Designing a nanobody against ribosomal protein eS24

The target is small ribosomal subunit protein eS24 from the Stenosarchaea group: MELEIINEKENPLLGRTEMTFKVIHPNGTPSLSDVRSKLAAIRDLANDSFIIEHVRGEYGRSSSVGDARIYASHDRMMGVESLYVLKRNGFVEEKGEDEDGE

The starting nanobody, numbered sequentially rather than by an antibody scheme, is: QVQLQESGGGLVQAGGSLRLSCAASGNIFRIDDMGWYRQAPGKEREFVAGIKGNGRLDYADSVKGRFTISRDNAKNTVYLQMNSLKPEDTAVYYCAVVVPRRDNPSRGRLYWGQGTQVTVSS

A model of the two together, with the target as the first chain:
Amino acid sequence: MELEIINEKENPLLGRTEMTFKVIHPNGTPSLSDVRSKLAAIRDLANDSFIIEHVRGEYGRSSSVGDARIYASHDRMMGVESLYVLKRNGFVEEKGEDEDGE
Amino acid sequence: QVQLQESGGGLVQAGGSLRLSCAASGNIFRIDDMGWYRQAPGKEREFVAGIKGNGRLDYADSVKGRFTISRDNAKNTVYLQMNSLKPEDTAVYYCAVVVPRRDNPSRGRLYWGQGTQVTVSS
């Protein structure tokens, strides 16, 4: 898949960068995990300091549009983002989804 | 290993008030987020109010100005003061907490209470 950044804007009030991107996926819709990995690699992001809010398919095309929010630190991200967004991005797991057998 | 005990639900007339409590117990070294969700029959569970580990508060638009969330960190307890209750607030209310994983504290584990019924009659 290919990932292109469409727009990028600083939000100093929330201490984050707000980004819109496009994903071109001729082999089918990618997982959020795959999109996170690609975005992190392209922009050299720390995996624990950004979220992708959503990725929505474009009708009739092998492409999708998504929004990301990038923070200066993990603690800042965790203190701003909702539980729903954090869970979708893998920062929060329900008991039984990833049992701690250690 | 973490258990949540909700209390304070019940039947109340429209315009009335209830205060929910939820105490967390078990093998807990820290609780990050605490919050309340609710589920009416035939609907998905929805966010009501939350308090982040850093103290930041958040409320669903439908309850702003009527509900107040607070926490007592010494007791590992979160509260929901519900005022000006409406029949639309009728639901099972669930306590939720996020506890950091011991093996990777940058990840949290979400625990749910058993739920407490709130019924608001018109």

All structures and binding outcomes here are computer predictions, not measurements.

1. The N54T/R56Y/L57I mutant looks like a worse predicted binder than the starting design, which stays the working design. In the nanobody's CDR2, N54 and R56 only brush the target helix around G79 and V80, and L57 has no stable partner. The mutant has no reliable placement on the target, and these faint contacts do not explain why.

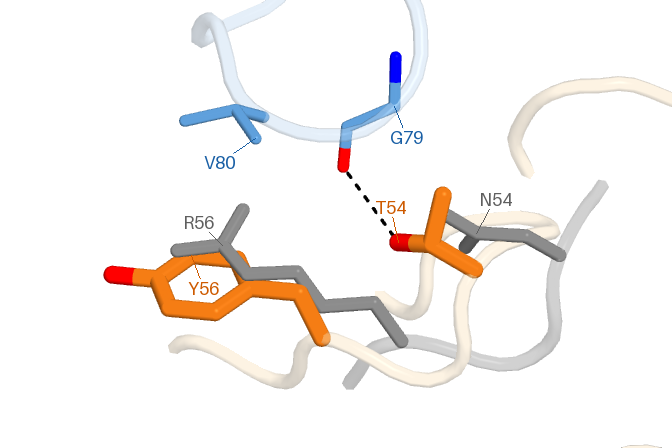
R56Y and N54T near target G79 and V80, with old side chains gray, new ones orange and target residues blue. Throughout, dashed lines are the polar contacts of just the one model drawn; the description keeps to bonds found in a majority of the models.

2. As a result of K52N/N54H/L110Q, predicted affinity decreases. K52 in CDR2 hydrogen-bonds to the backbone of target M78 and E81, while L110 in CDR3 rests against target L83 and E94. Asparagine has less reach than lysine, and glutamine is more polar than leucine. Either change could explain why the mutant finds no dependable pose.

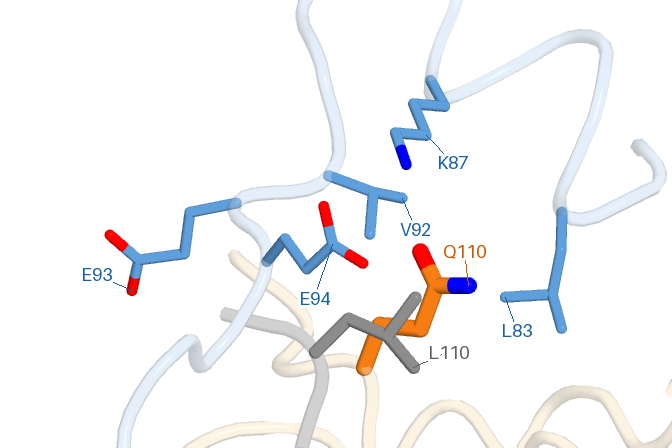
L110Q among target L83, K87, V92, E93 and E94.

3. G108S is predicted to strengthen binding, and this mutant becomes the working design. Glycine and serine at this CDR3 position make the same backbone hydrogen bonds to target F91 and E93. Serine is less flexible, so it may steady that pairing. Nearby, S106 moves from lying against target H74 to hydrogen-bonding with target D48. R107 gains a salt bridge to target E93, and R109 trades target D100 for E102.

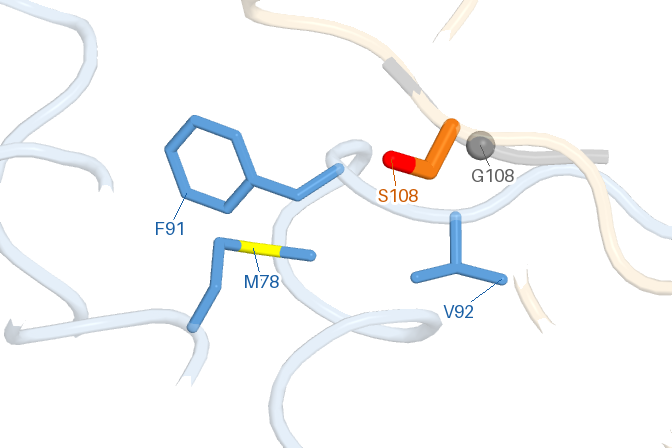
G108S beside target M78, F91 and V92.

4. Against the target, the D32F/N54T/D58E mutant is predicted to perform better than the working design, and replaces it. In CDR1, D32 hardly reaches target M78, whereas F32 packs against it, a natural pairing of an aromatic ring with methionine. Binder R30 also gains a salt bridge to target D75, though R109 loses its own to E102. T54 lies against target G79, where N54 had been hydrogen-bonding to the backbone, and position 58 stays out of contact. The phenylalanine is a plausible cause, but is not tested alone.

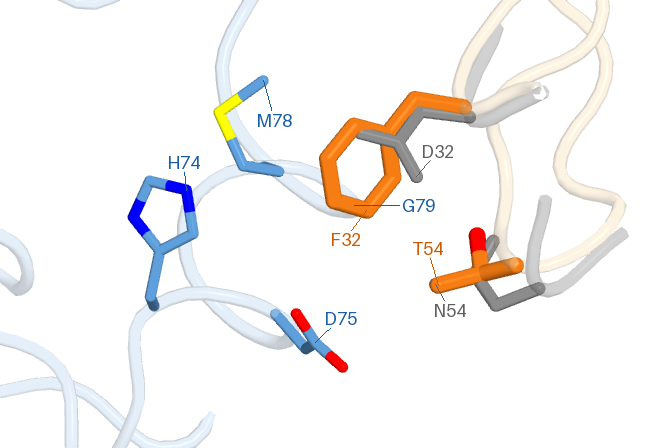
D32F and N54T near target H74, D75, M78 and G79.

5. The R101H/R109N/L110N mutant looks like a much worse predicted binder than the working design and has no convincing docked position. In CDR3, R101 forms salt bridges with target E93 and D98, R109 grazes the same acidic stretch, and L110 covers target L83. The mutations remove positive charge and hydrophobic surface together, so their effects cannot be separated.

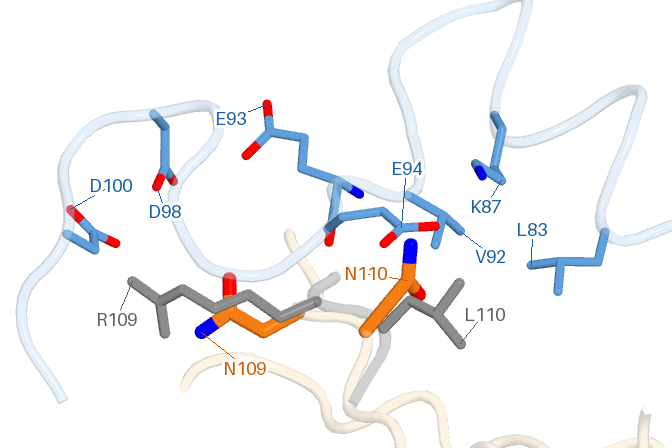
L110N and R109N, laid onto the earlier pose, near target L83, E93, E94, D98 and D100.

6. With R101Y/S108Y, predicted affinity falls sharply, and the model cannot place the nanobody with confidence. Tyrosine cannot replace the charge that R101 offers target E93 and D98. At binder position 108, a large ring may also crowd the backbone pairing with target F91 and E93.

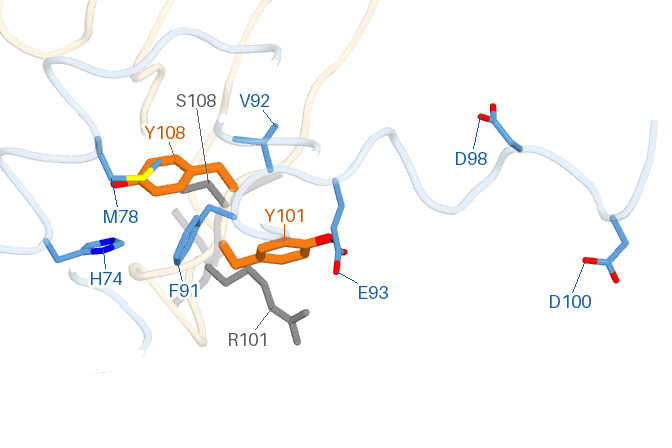
S108Y and R101Y near target M78, F91, V92, E93 and D98.

7. S106W/S108G is expected to weaken binding greatly. W106 gives up the serine's hydrogen bond to target D48, instead lying against target H74 and bonding to it through the backbone. G108 keeps the pairing with target F91 and E93, but K52 and R107 lose their hydrogen bonds to target M78 and G90, respectively. Returning to glycine undoes an earlier gain, so the tryptophan need not account for the whole loss.

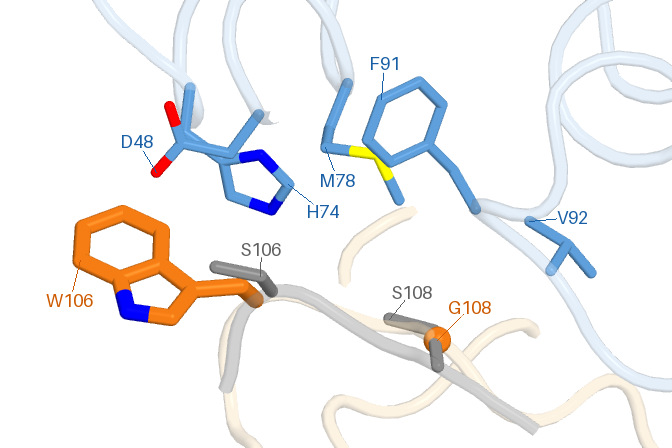
S108G and S106W near target D48, H74, M78 and F91.

8. The R30K/S108Q mutant is predicted to perform far worse than the working design, with no trustworthy pose. Lysine keeps the charge that R30 presents to target D75, although with different geometry. Glutamine is considerably longer than S108, which sits where the two backbones meet. Crowding there seems the likelier cause, but either mutation could contribute.

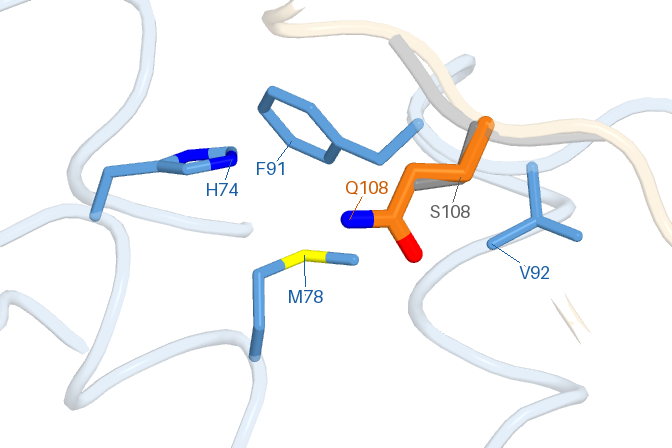
S108Q among target H74, M78, F91 and V92.

9. The R101Q mutant looks like a far poorer binder in the prediction. Glutamine is long and polar but neutral, so it cannot form the arginine's salt bridges to target E93 and D98. This mutation alone leaves the complex without a reliable pose. Positive charge at 101 therefore appears important, and its loss could be enough to explain mutants 5 and 6.

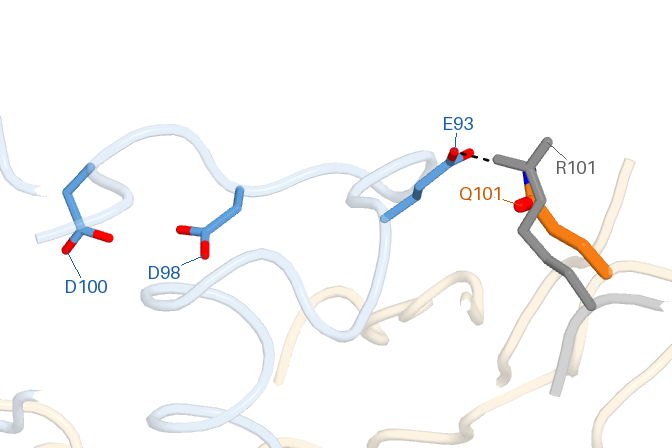
R101Q facing target E93, D98 and D100.

10. As a result of F32Y/R101Y/S108F, computed affinity drops steeply, and no clear binding arrangement emerges. The mutant adds a hydroxyl to the ring touching target M78, removes the charge facing target E93 and D98, and puts bulk beside target F91. Since losing R101 is so costly by itself, we learn little about the other mutations.

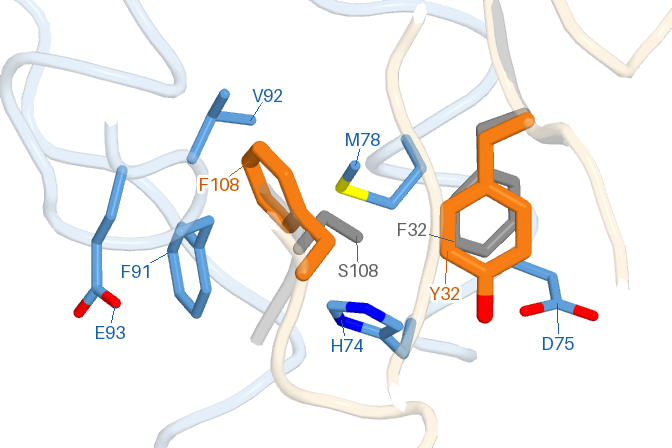
S108F and F32Y, laid onto the earlier pose, near target D75, M78, F91 and V92.

11. The predicted effect of R56I/R107L is to strengthen binding, and both mutations enter the working design. R56 only skims target G79 and V80, whereas I56 settles against V80, matching one branched hydrophobic side chain with another. L107 loses the arginine's hydrogen bond to the backbone of target G90 and touches G90 and F91 only lightly. Binder R30 and F32 also come to rest on target D75. Better hydrophobic packing may outweigh the lost bond, though neither mutation is isolated.

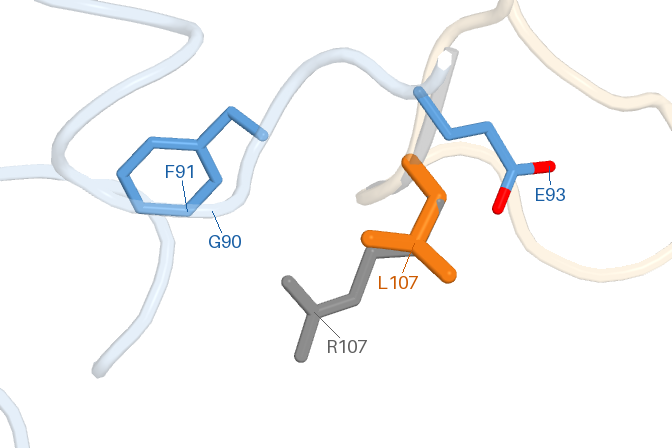
R107L beside target G90, F91 and E93.

12. Against the target, the S108F/L110E mutant is expected to do far worse than the working design, and its placement is uncertain. Both positions pair with the target's backbone around E93. Phenylalanine may be too large for 108, while glutamate at 110 brings a negative charge to hydrophobic target L83 and acidic E94. R101 is intact here, so its charge alone does not appear to secure the interface.

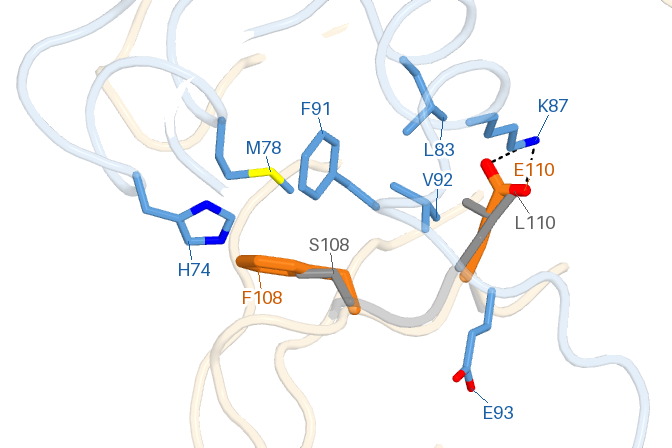
L110E and S108F near target M78, L83, F91, V92 and E93.

13. The R101L/L107Y/L110D mutant looks like a much weaker predicted binder and lacks a credible pose. L101 cannot form the salt bridge to target E93, and D110 replaces the leucine on target L83 with a short acid. Those changes probably mask whatever tyrosine does at 107, where leucine makes only light contact.

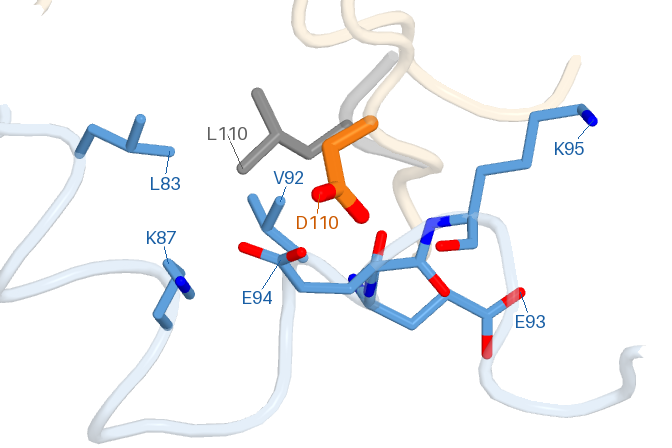
L110D, laid onto the earlier pose, near target L83, K87, E93 and E94.

14. With I56V/R101G/S108D, modelled affinity decreases greatly, and the nanobody has no well-defined position. Valine offers target V80 slightly less surface, glycine removes the salt bridge to target E93, and aspartate adds negative charge near that same glutamate. The loss of R101 is again a sufficient explanation.

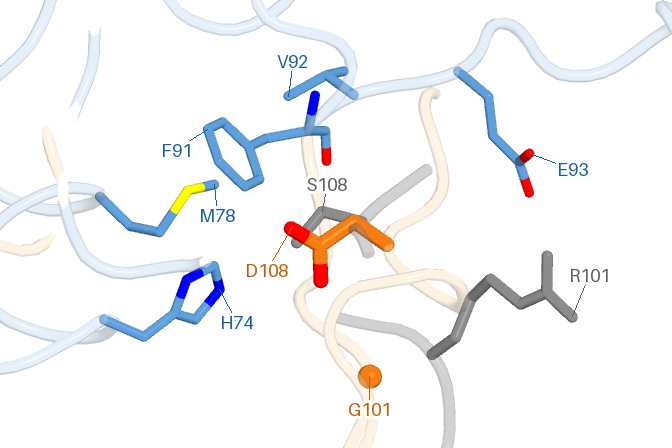
S108D and R101G, laid onto the earlier pose, near target M78, F91, V92 and E93.

15. T54R is predicted to weaken binding. In the working design, T54 both touches target G79 and hydrogen-bonds to its backbone. R54 keeps the touch but loses the bond, and brings its positive charge close to target R76. Repulsion may shift the nanobody along this helix, since R30 loses its packing on target D75, K52 its bond to target M78, and I56 its contact with target V80.

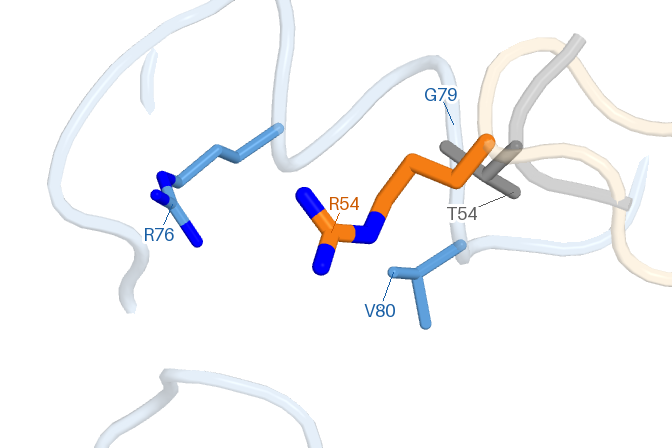
T54R beside target R76, G79 and V80.

16. The S106E mutant is computed to perform far worse than the working design and does not dock convincingly. S106 sits against target D48 and hydrogen-bonds to it. Glutamate is larger and shares the aspartate's charge, so repulsion and crowding are both plausible. Together with mutant 7, this suggests that a small, neutral hydrogen-bond donor suits the position.

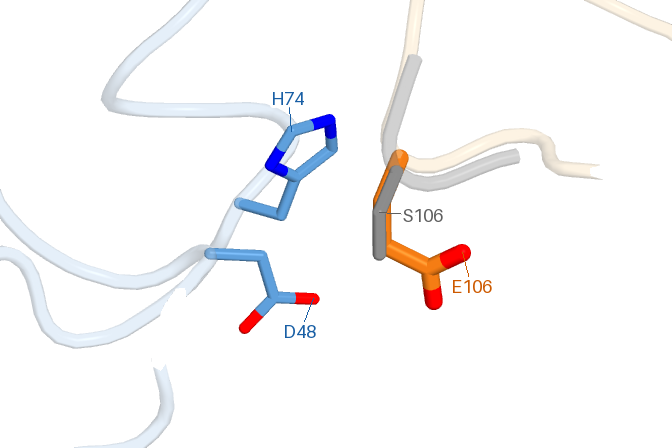
S106E near target D48 and H74.

17. The F32E/I56R mutant looks like a worse predicted binder than the working design. E32 still reaches target M78, but loses the ring's contact with target D75, whose charge it now shares, and R30 no longer lies against D75 either. R56 merely skirts target L14, G79 and V80, where isoleucine packed on V80. A new salt bridge from R101 to target D100 apparently does not make up for the lost hydrophobic contacts.

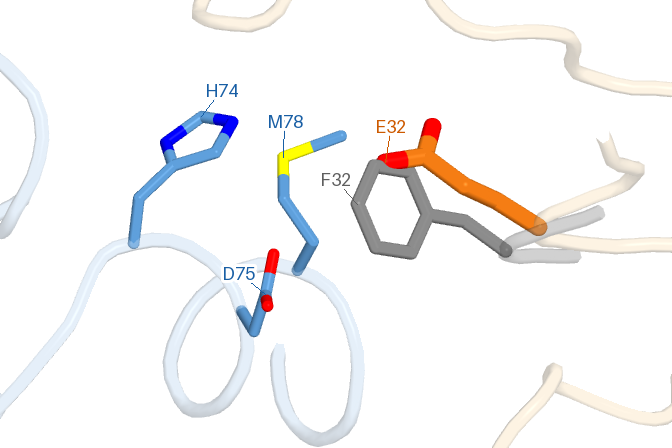
F32E beside target H74, D75 and M78.

18. As a result of R109W/Y111D, predicted affinity falls a long way, leaving no dependable pose. In the working design, R109 forms a salt bridge with target E93, and both R109 and Y111 lie against target K95. Tryptophan removes the charge, and aspartate removes the aromatic surface. An acid might seem a good partner for K95, but the surrounding target sequence is rich in acids and may repel it.

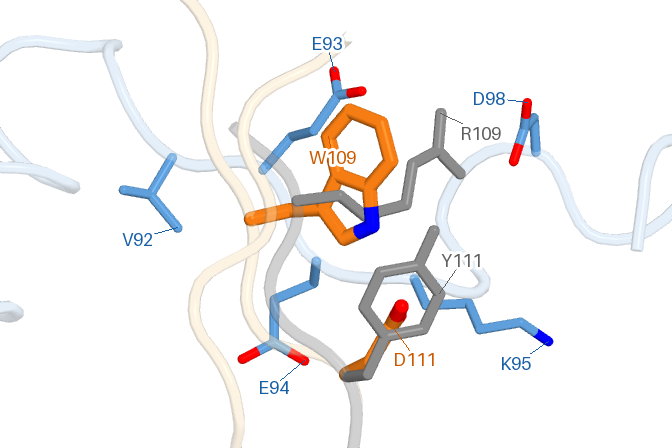
R109W and Y111D, laid onto the earlier pose, near target E93, E94, K95 and D98.

19. D33S/G53S is expected to strengthen binding, and the mutant becomes the working design. In CDR1, D33 has only a glancing contact with target L83, and S33 has no stable partner. In CDR2, S53 just reaches target G79, which glycine did not, while elsewhere V98 loses its contact with target V92. These contacts do not explain the gain, though shedding an acid near a hydrophobic residue or stiffening CDR2 might help.

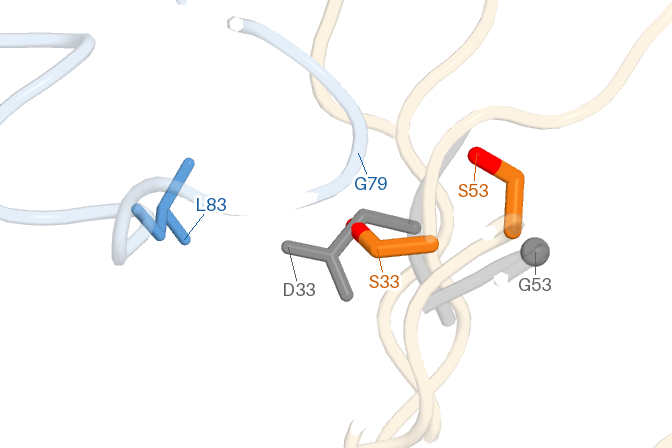
D33S and G53S near target G79 and L83.

The best design overall carries D32F/D33S/G53S/N54T/R56I/D58E/R107L/G108S. It has a confidently modelled interface and is predicted to bind far better than the starting nanobody.

Its sequence is: QVQLQESGGGLVQAGGSLRLSCAASGNIFRIFSMGWYRQAPGKEREFVAGIKSTGILEYADSVKGRFTISRDNAKNTVYLQMNSLKPEDTAVYYCAVVVPRRDNPSLSRLYWGQGTQVTVSS

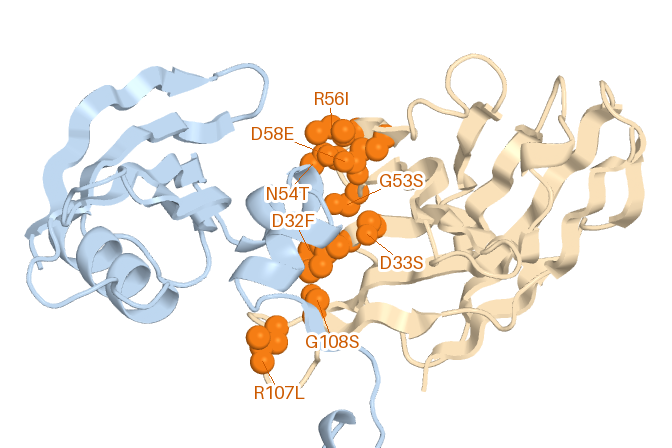
The final complex, with the target pale blue, the nanobody pale orange and side chains that differ from the start as orange spheres.

The predictions favor a CDR3 that pairs its backbone with target F91, E93 and K95, through binder positions 108 and 110. Serine does better than glycine at 108, and every mutant with a larger residue there fares badly, though always with other mutations present. Leucine at 110, covering target L83, appears preferable to polar or acidic residues, with the same caveat. The clearest side-chain preferences are arginine at 101, facing target E93, and a small hydrogen-bond donor at 106, facing target D48. Around these, binder L107 lies on target F91, R109 bridges to target E93, Y111 rests on target K95, and framework W112 hydrogen-bonds to target E94.

On the target helix from H74 to V80, the predictions favor hydrophobic packing supported by polar contacts. An aromatic residue at binder position 32 covers target D75 and M78, and a branched hydrophobic residue at 56 meets target V80. Binder R30 pairs with target D75, K52 reaches the backbone of target M78 and E81, and a small neutral residue at 54 bonds to target G79. The changes to avoid are neutralizing R101, adding bulk or polarity that may disturb the pairing at 108 and 110, placing acids near target D48, D75 or E94, and bringing positive charge close to target R76.